Sequential Side-Chain Swaps in an Antibody Fv against a Peptidase Inhibitor I78 Family Protein

The target was a peptidase inhibitor I78 family protein from Caulobacteraceae.

Target sequence: MSADQCGAAELQYLIGKPRTEIPVPLHPGKRRVVCSTCAVTMDFAADRQTVVFDTDTGLIQSVKCG

Starting antibody Fv, heavy chain (HC) and light chain (LC), each numbered sequentially: VH: QVQLVQSGAEVKKPGASVKVSCKASGYTFTGFAINWVRQAPGQGLEWMGWISPLSGKTNYAQKVQGRVTMTADTSTSTAYMDLRSLRSDDTAVYYCARSLGYYEDYYHSGMNVWGQGTTVTVSS VL: DIVMTQTPLSLSVTPGQPASISCKSSQSLLYSNGFSLLYWYLQKPGQPPQLLIYEVKFRDSGVPDRFSGSGSGTDFTLKISRVEAEDVGIYYCMQSRSTPPTFGQGTKVEIK

Modelled complex:
Amino acid sequence: MSADQCGAAELQYLIGKPRTEIPVPLHPGKRRVVCSTCAVTMDFAADRQTVVFDTDTGLIQSVKCG
Amino acid sequence: QVQLVQSGAEVKKPGASVKVSCKASGYTFTGFAINWVRQAPGQGLEWMGWISPLSGKTNYAQKVQGRVTMTADTSTSTAYMDLRSLRSDDTAVYYCARSLGYYEDYYHSGMNVWGQGTTVTVSS
Amino acid sequence: DIVMTQTPLSLSVTPGQPASISCKSSQSLLYSNGFSLLYWYLQKPGQPPQLLIYEVKFRDSGVPDRFSGSGSGTDFTLKISRVEAEDVGIYYCMQSRSTPPTFGQGTKVEIK
């Protein structure tokens, strides 16, 4: 069980919704919103939200820290 | 259900001020910016500015800079647009509109939920 | 300011026939994430604008699949594959790539 340092647990309701419903984070911090076929950096940041949406539909697939 | 409900129509004389309210419901108010857009009779859409309810930051269109103040009251989930020194060419329907999802800066976002509009008529 | 130019400004369409609206921007709308910040709105008679398409091609919730968007850079198109009576209104493109966000002049679509 990983610690949720980025607040991803509170955003799981977004899965299946369009990325137009993603609110601004409660804490000033890092977020990246990337398509499922986008290139992303290989670095890990425990306090950064990574939100992946389907490139074709625009629907959110996952929200994780990283 | 996400909804923006605006205050009622106003009739004003030149030189007066108007303050239009926009009450949000059905979503986390601080999570999205509120834009203001106006439409003069028979004309297209003109963006006036936006406010972040989270930070209080604003950005105003040059045409209304100096005459407009946009505020947000997070305790009532209500945004306000105060337009001063009214002129006859300020006659328009004024809309509030919630931004689309978050980009790191608010001006790269479109709008997806609109209020019903507030007609402001400025006539002598 | 980025100027948005729509053509045509008016369309009269037989029900069930396709319609196509062009929108051209004076500057590229491409953002660092690889998407162009171009949006399509419909304003039905007596109503506020409603979002149809965000970022060129993504339909907003509840928008029928007869609406589709395409384009890149500076040239964008909205297509309605089969126009229905409820599609009547004024269509606007809008860019949010640069401040201020700007709208095209609108394209009035009506049924003949």

Every structure and every effect on binding described here was computed by a structure prediction model and its scoring of the interface; nothing was measured.

1. The first candidate carried one swap, LC Ser32Glu, in the first light-chain loop (CDR-L1). Ser32 had no steady contact with the target. Computed binding was essentially unchanged, so the swap was tolerated but not carried forward, and the starting design remained the running best. Glu32 also made no steady contact. The likely reason is simply that this side chain sat too far from the target for its new charge to matter.

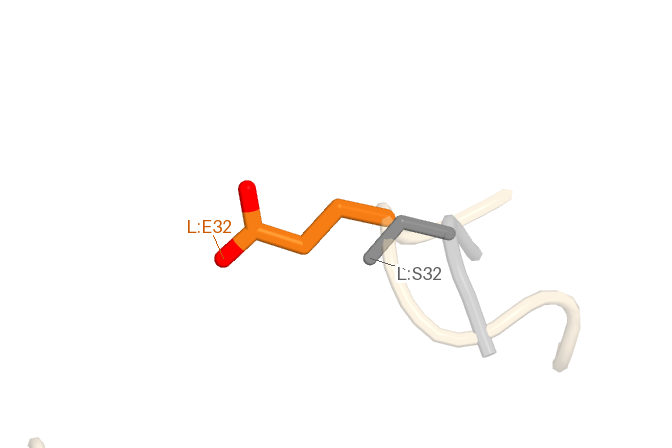
LC Ser32Glu, with the old side chain in gray and the new one in orange; no target residue is close enough to be drawn in blue. Only one of the repeated predictions is pictured each time, with dashes for its possible hydrogen bonds; the text goes by what most predictions agree on, which may be fewer bonds.

2. The next candidate joined two swaps, HC Tyr103Arg/LC Glu55Leu. HC Tyr103, in CDR-H3, had no steady target contact, whereas LC Glu55, in CDR-L2, formed a salt bridge with the target's Arg19. The pair was predicted to be severely damaging, and the running best was kept. The model could not place this variant with confidence, so its contacts cannot be read. Leucine has no charge to offer Arg19, which may have contributed, but the two swaps were never separated.

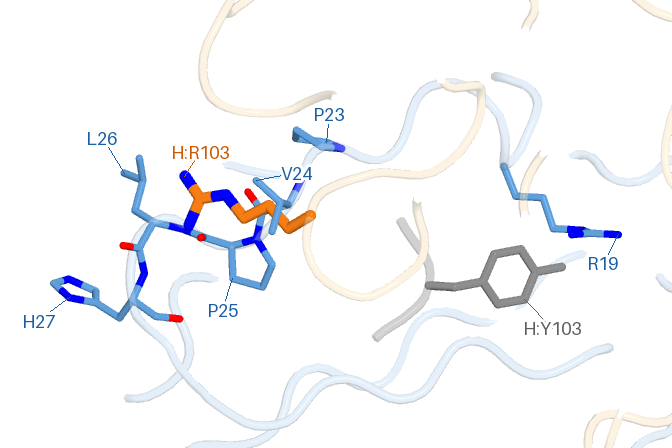
HC Tyr103Arg, laid onto the pose of the earlier design, near target residues Arg19, Pro23, Val24, Pro25, Leu26 and His27.

3. LC Phe58Trp was then tried alone. Phe58, in CDR-L2, packed against the target's Thr57 and Gly58. Computed binding went up, and the swap was carried forward in a new running best. In the model, Trp58 lay against the target's Arg19 and Phe53, and its side chain hydrogen-bonded to the backbone of Thr55. A plausible reason is that tryptophan offers a larger aromatic surface than phenylalanine, together with a polar group that phenylalanine lacks.

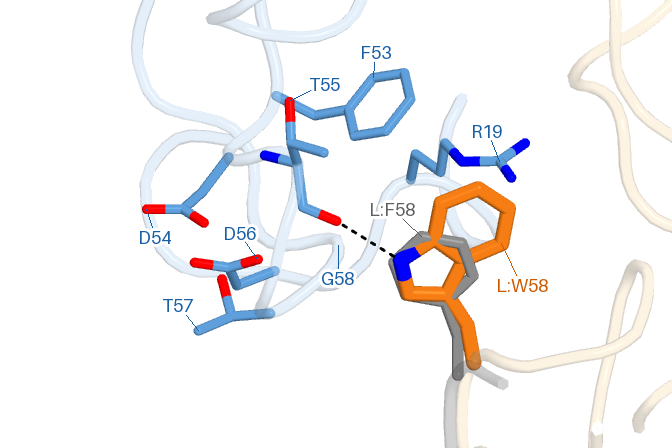
LC Phe58Trp, with target residues Arg19, Phe53, Asp54, Thr55, Asp56, Thr57 and Gly58.

4. This candidate combined HC Tyr106Arg/LC Tyr54Ser. HC Tyr106, in CDR-H3, packed on the target's Val24; LC Tyr54, a framework residue beside CDR-L2, packed on Arg19 and Thr20. Computed binding went down, and neither swap was kept. Arg106 held no steady contact, and Ser54 only grazed Arg19 and Thr20. Elsewhere, HC Tyr102 left Arg19 for Val24 and Pro25, HC Tyr103 settled on Val33, and the HC Glu104 side chain lost its hydrogen bond to the backbone of the target's Gly29. The loss of two aromatic surfaces probably outweighed these gains, although the share of each swap is unknown.

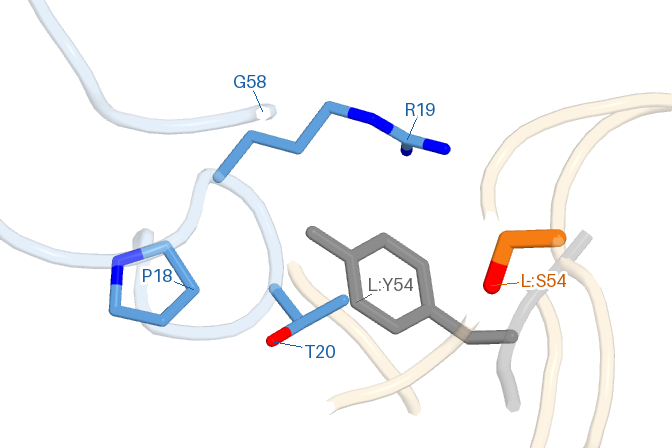
LC Tyr54Ser, with target residues Pro18, Arg19, Thr20 and Gly58.

5. HC Gly101Ala/LC Tyr54Lys came next. HC Gly101, in CDR-H3, lay in light contact with the target's Thr20, Ile22, Pro23, Val24, Pro25 and Arg31, while LC Tyr54 again packed on Arg19 and Thr20. The combination was predicted to be strongly damaging, and the running best stood. No reliable placement emerged, so the new contacts are unknown. Lysine would bring positive charge towards the target's Arg19, a possible source of repulsion, but the pair does not show which swap did the harm.

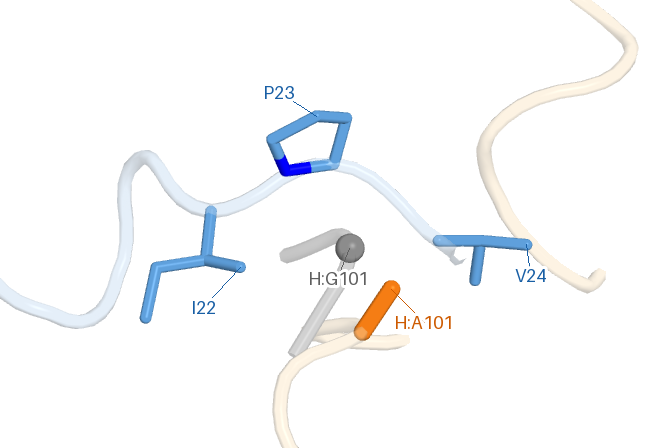
HC Gly101Ala, with target residues Ile22, Pro23 and Val24.

6. HC Phe32Leu changed a CDR-H1 residue that packed on the target's Glu21, Ile22 and Pro23. The swap was predicted to be damaging, and phenylalanine was retained in the running best. The model gave no trustworthy position for Leu32, so its contacts cannot be compared directly. Leucine is greasy but smaller than phenylalanine and has no ring, and it may have covered this stretch of the target less fully.

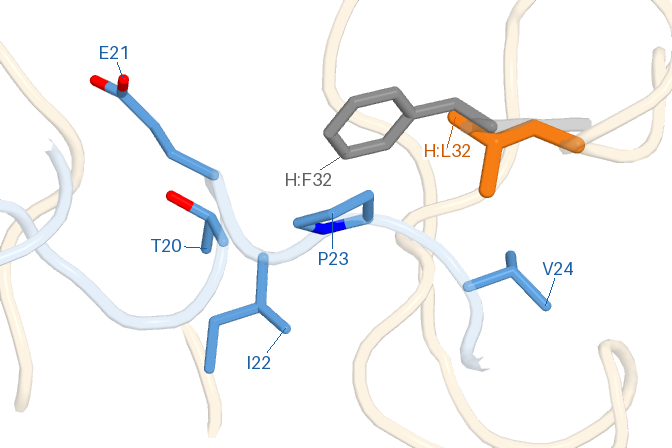
HC Phe32Leu, with target residues Thr20, Glu21, Ile22, Pro23 and Val24.

7. Two heavy-chain swaps were made together, HC Thr30Ile/Leu100Tyr. Thr30, in CDR-H1, had no steady target contact; Leu100, in CDR-H3, packed on Thr20. Computed binding rose, and both swaps entered the new running best. Ile30 packed on the target's Leu26, and Tyr100 covered Arg19 as well as Thr20. The HC Arg98 side chain gained a hydrogen bond to the backbone of Thr20, and the HC Gly101 backbone gained one to Arg31. The backbone pairing of HC Tyr102 with Ile22 was lost, and the HC Asn112 side chain exchanged a hydrogen bond to Glu21 for one to the backbone of Thr20. Added nonpolar and aromatic surface is a likely reason, with the credit still shared between the swaps.

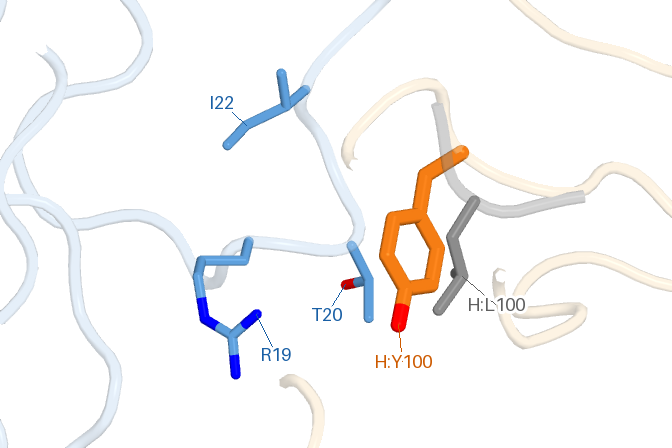
HC Leu100Tyr, with target residues Arg19, Thr20 and Ile22.

8. In the next candidate, HC Gly31Met altered a CDR-H1 residue whose backbone paired with that of the target's Val24. Computed binding fell, and Gly31 stayed in the running best. Met31 kept the backbone pairing and even packed on Pro23, Val24 and Leu26. In exchange, HC Ile30 came off Leu26, the HC Arg98 side chain lost its hydrogen bond to the backbone of Thr20, and the HC Gly101 backbone lost its bond to Arg31. The bulk of methionine probably disturbed neighbors that had been better placed.

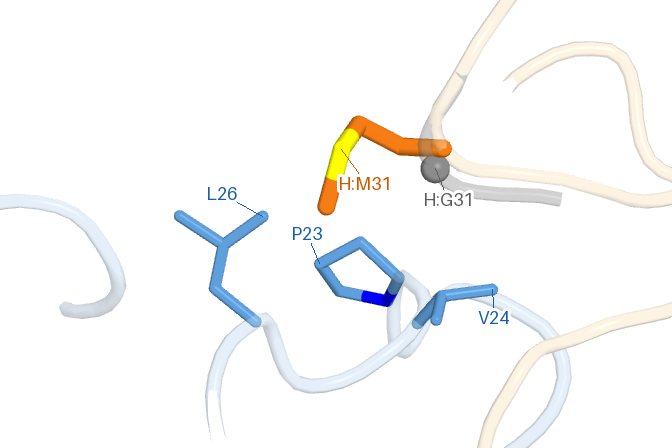
HC Gly31Met, with target residues Pro23, Val24 and Leu26.

9. LC Pro101His was a single swap in CDR-L3, at a position with no steady target contact. It was predicted to be advantageous and became part of the running best. His101 did not touch the target steadily either, and the only recorded change was the loss of the hydrogen bond from the HC Gly101 backbone to the target's Arg31. The contacts therefore do not explain the gain.

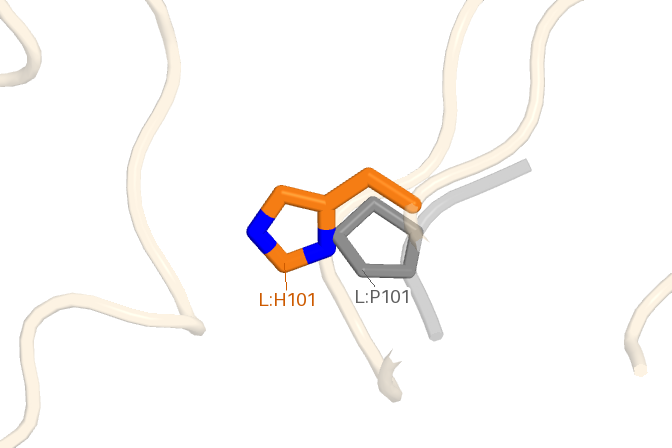
LC Pro101His; no target residue is close enough to be drawn.

10. LC Tyr54Arg returned to the framework position beside CDR-L2. In the running best, Tyr54 packed on the target's Pro18, Arg19 and Thr20, and its side chain hydrogen-bonded to the backbone of Arg19 and Gly58. Computed binding dropped steeply, and tyrosine was kept. Arg54 could not be placed with confidence. Arginine gives up the aromatic ring and sets a positive charge near the target's own Arg19, which probably made the position unfavorable.

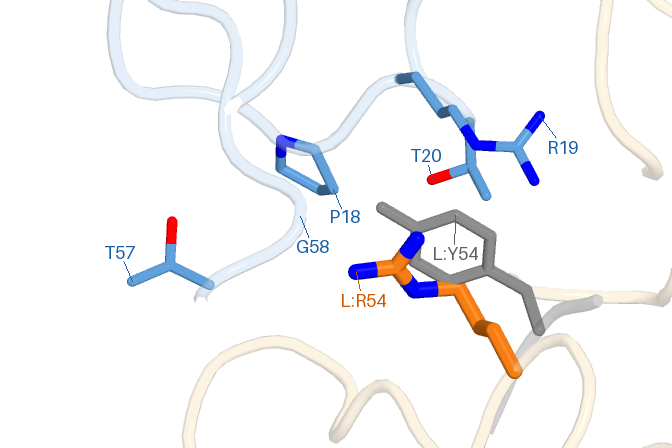
LC Tyr54Arg, with target residues Pro18, Arg19, Thr20, Thr57 and Gly58.

11. HC Gly31His/Tyr102Phe joined a CDR-H1 swap to one in CDR-H3. Gly31 paired through its backbone with Val24. The Tyr102 side chain hydrogen-bonded to Arg19 and packed on Val33, while its backbone bonded to Arg31. The pair was predicted to be highly damaging, and the running best did not change. His31 kept the backbone pairing and added packing on Pro23; Phe102 packed on Arg19 and Val33 but made neither hydrogen bond. Phenylalanine lacks the hydroxyl of tyrosine, which may account for part of the loss, though His31 could also have contributed.

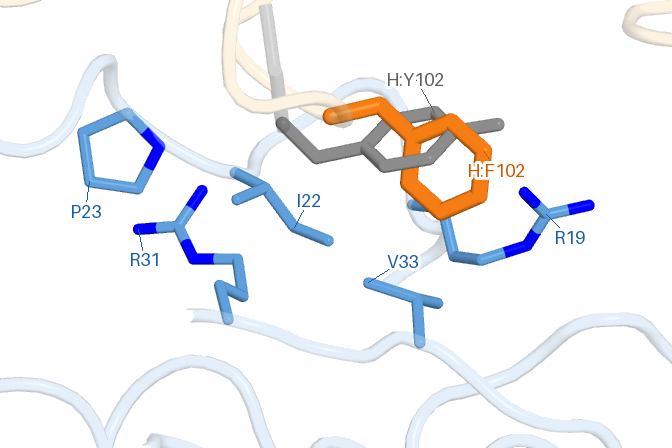
HC Tyr102Phe, with target residues Arg19, Ile22, Pro23, Arg31 and Val33.

12. HC Phe32Gly removed the whole side chain that packed on the target's Glu21, Ile22 and Pro23. Computed binding went down, and Phe32 remained in the running best. Gly32 had no steady contact. HC Tyr100 moved onto Glu21, Ile22 and Pro23 but gave up its packing on Arg19, and LC Asp60 lost its packing on Thr20. It seems that Tyr100 could fill the gap only by leaving its own site.

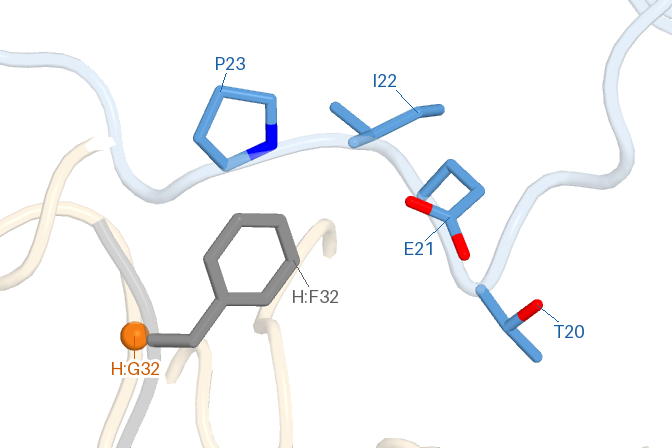
HC Phe32Gly, with target residues Thr20, Glu21, Ile22 and Pro23.

13. HC Glu104Ser/Ser109Tyr placed two swaps in CDR-H3. Glu104 made only slight contact with the target's Pro25, and Ser109 had no steady contact. Together they were predicted to be advantageous, and both were carried into a new running best. Ser104 still only brushed Pro25, and Tyr109 remained without a steady contact. The contacts give no reason for the gain, nor do they show which swap mattered.

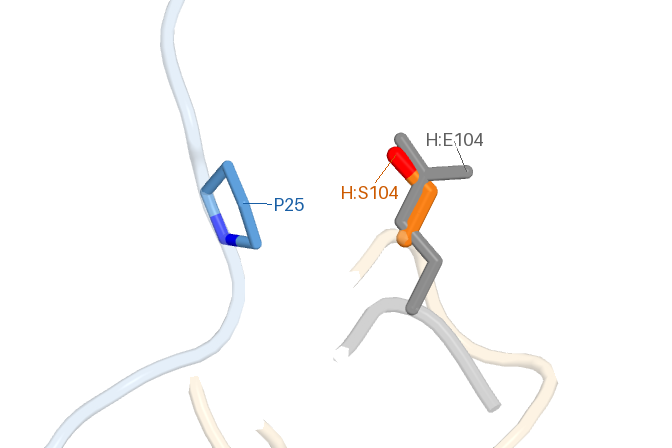
HC Glu104Ser, with target residue Pro25.

14. LC Arg59Leu tested a CDR-L2 residue that had no steady target contact. Computed binding stayed level; the swap was tolerated but not adopted. Leu59 also made no steady contact, although the HC Gly101 backbone regained a hydrogen bond to the target's Arg31. That bond brought no visible benefit.

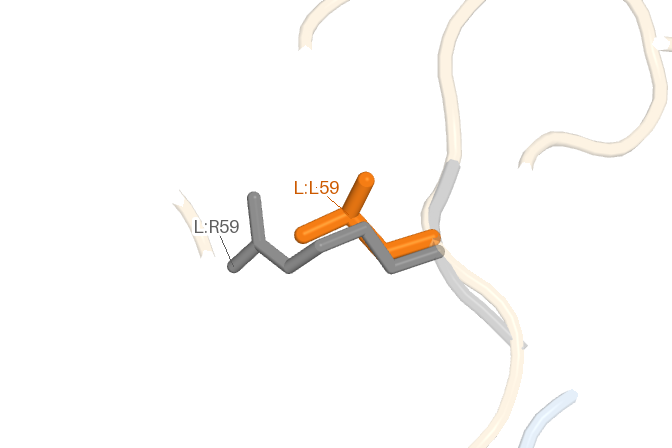
LC Arg59Leu; no target residue is close enough to be drawn.

15. HC Tyr100Leu restored the original residue at a CDR-H3 position where tyrosine packed on the target's Arg19 and Thr20. Computed binding fell sharply, and Tyr100 was retained. Leu100 still packed on Thr20 but no longer on Arg19. HC Tyr102 lost both its side-chain hydrogen bond to Arg19 and its packing there, and HC Leu54 came off Leu26. Backbone pairings of HC Gly101 with Thr20 and HC Tyr102 with Ile22 appeared but did not compensate. The likely reason is the loss of aromatic surface over Arg19.

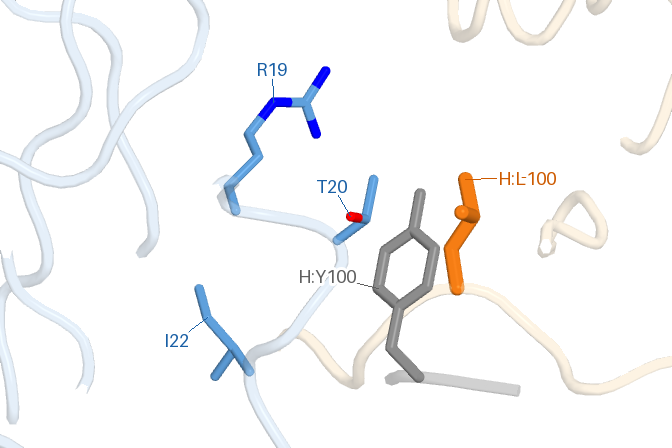
HC Tyr100Leu, with target residues Arg19, Thr20 and Ile22.

The overall best was the thirteenth candidate, predicted to bind far better than the starting design. It carried HC Thr30Ile/Leu100Tyr/Glu104Ser/Ser109Tyr and LC Phe58Trp/Pro101His.

Final sequence: VH: QVQLVQSGAEVKKPGASVKVSCKASGYTFIGFAINWVRQAPGQGLEWMGWISPLSGKTNYAQKVQGRVTMTADTSTSTAYMDLRSLRSDDTAVYYCARSYGYYSDYYHYGMNVWGQGTTVTVSS VL: DIVMTQTPLSLSVTPGQPASISCKSSQSLLYSNGFSLLYWYLQKPGQPPQLLIYEVKWRDSGVPDRFSGSGSGTDFTLKISRVEAEDVGIYYCMQSRSTPHTFGQGTKVEIK

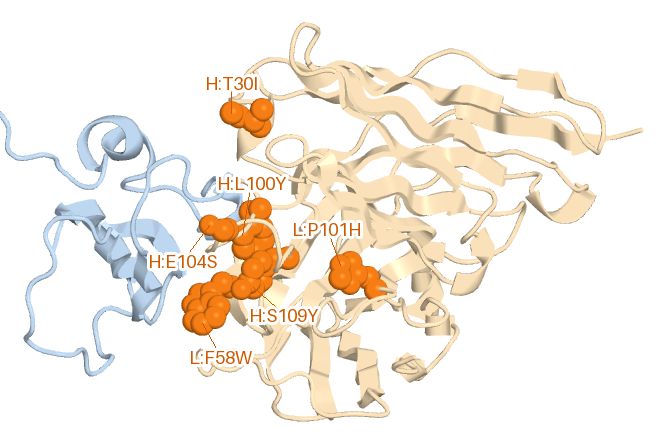
The whole final complex, with the target in pale blue, the binder in pale orange and the side chains that differ from the start as orange spheres.

What this target wants from a binder, as far as the predictions go, is aromatic cover around its Arg19. They favored tyrosine at HC100, where leucine alone was strongly damaging, and tyrosine at LC54, where arginine alone was equally so and serine and lysine did poorly in pairs. Tryptophan was favored over phenylalanine at LC58. Tyrosine at HC102 also appeared valuable for its hydrogen bond to Arg19, but phenylalanine was tested there only alongside another swap. The acid at LC55 suited Arg19 by charge, with the same reservation.

Along Glu21 to Pro23, the predictions favored phenylalanine at HC32 over both leucine and glycine. Glycine was preferred at HC31, where methionine lowered computed binding despite adding contacts. Isoleucine at HC30 reached Leu26, though its own contribution was never isolated. HC Arg98, which was never varied, formed a salt bridge with Glu21 in the final model.

The predictions advise against adding positive charge at LC54, trimming the aromatic residues that cover the target, or putting bulk at HC31. LC32 and LC59, away from the target, tolerated change. The gains from LC Pro101His and from the HC104/HC109 pair remain unexplained by contacts and are weaker guides for other designs.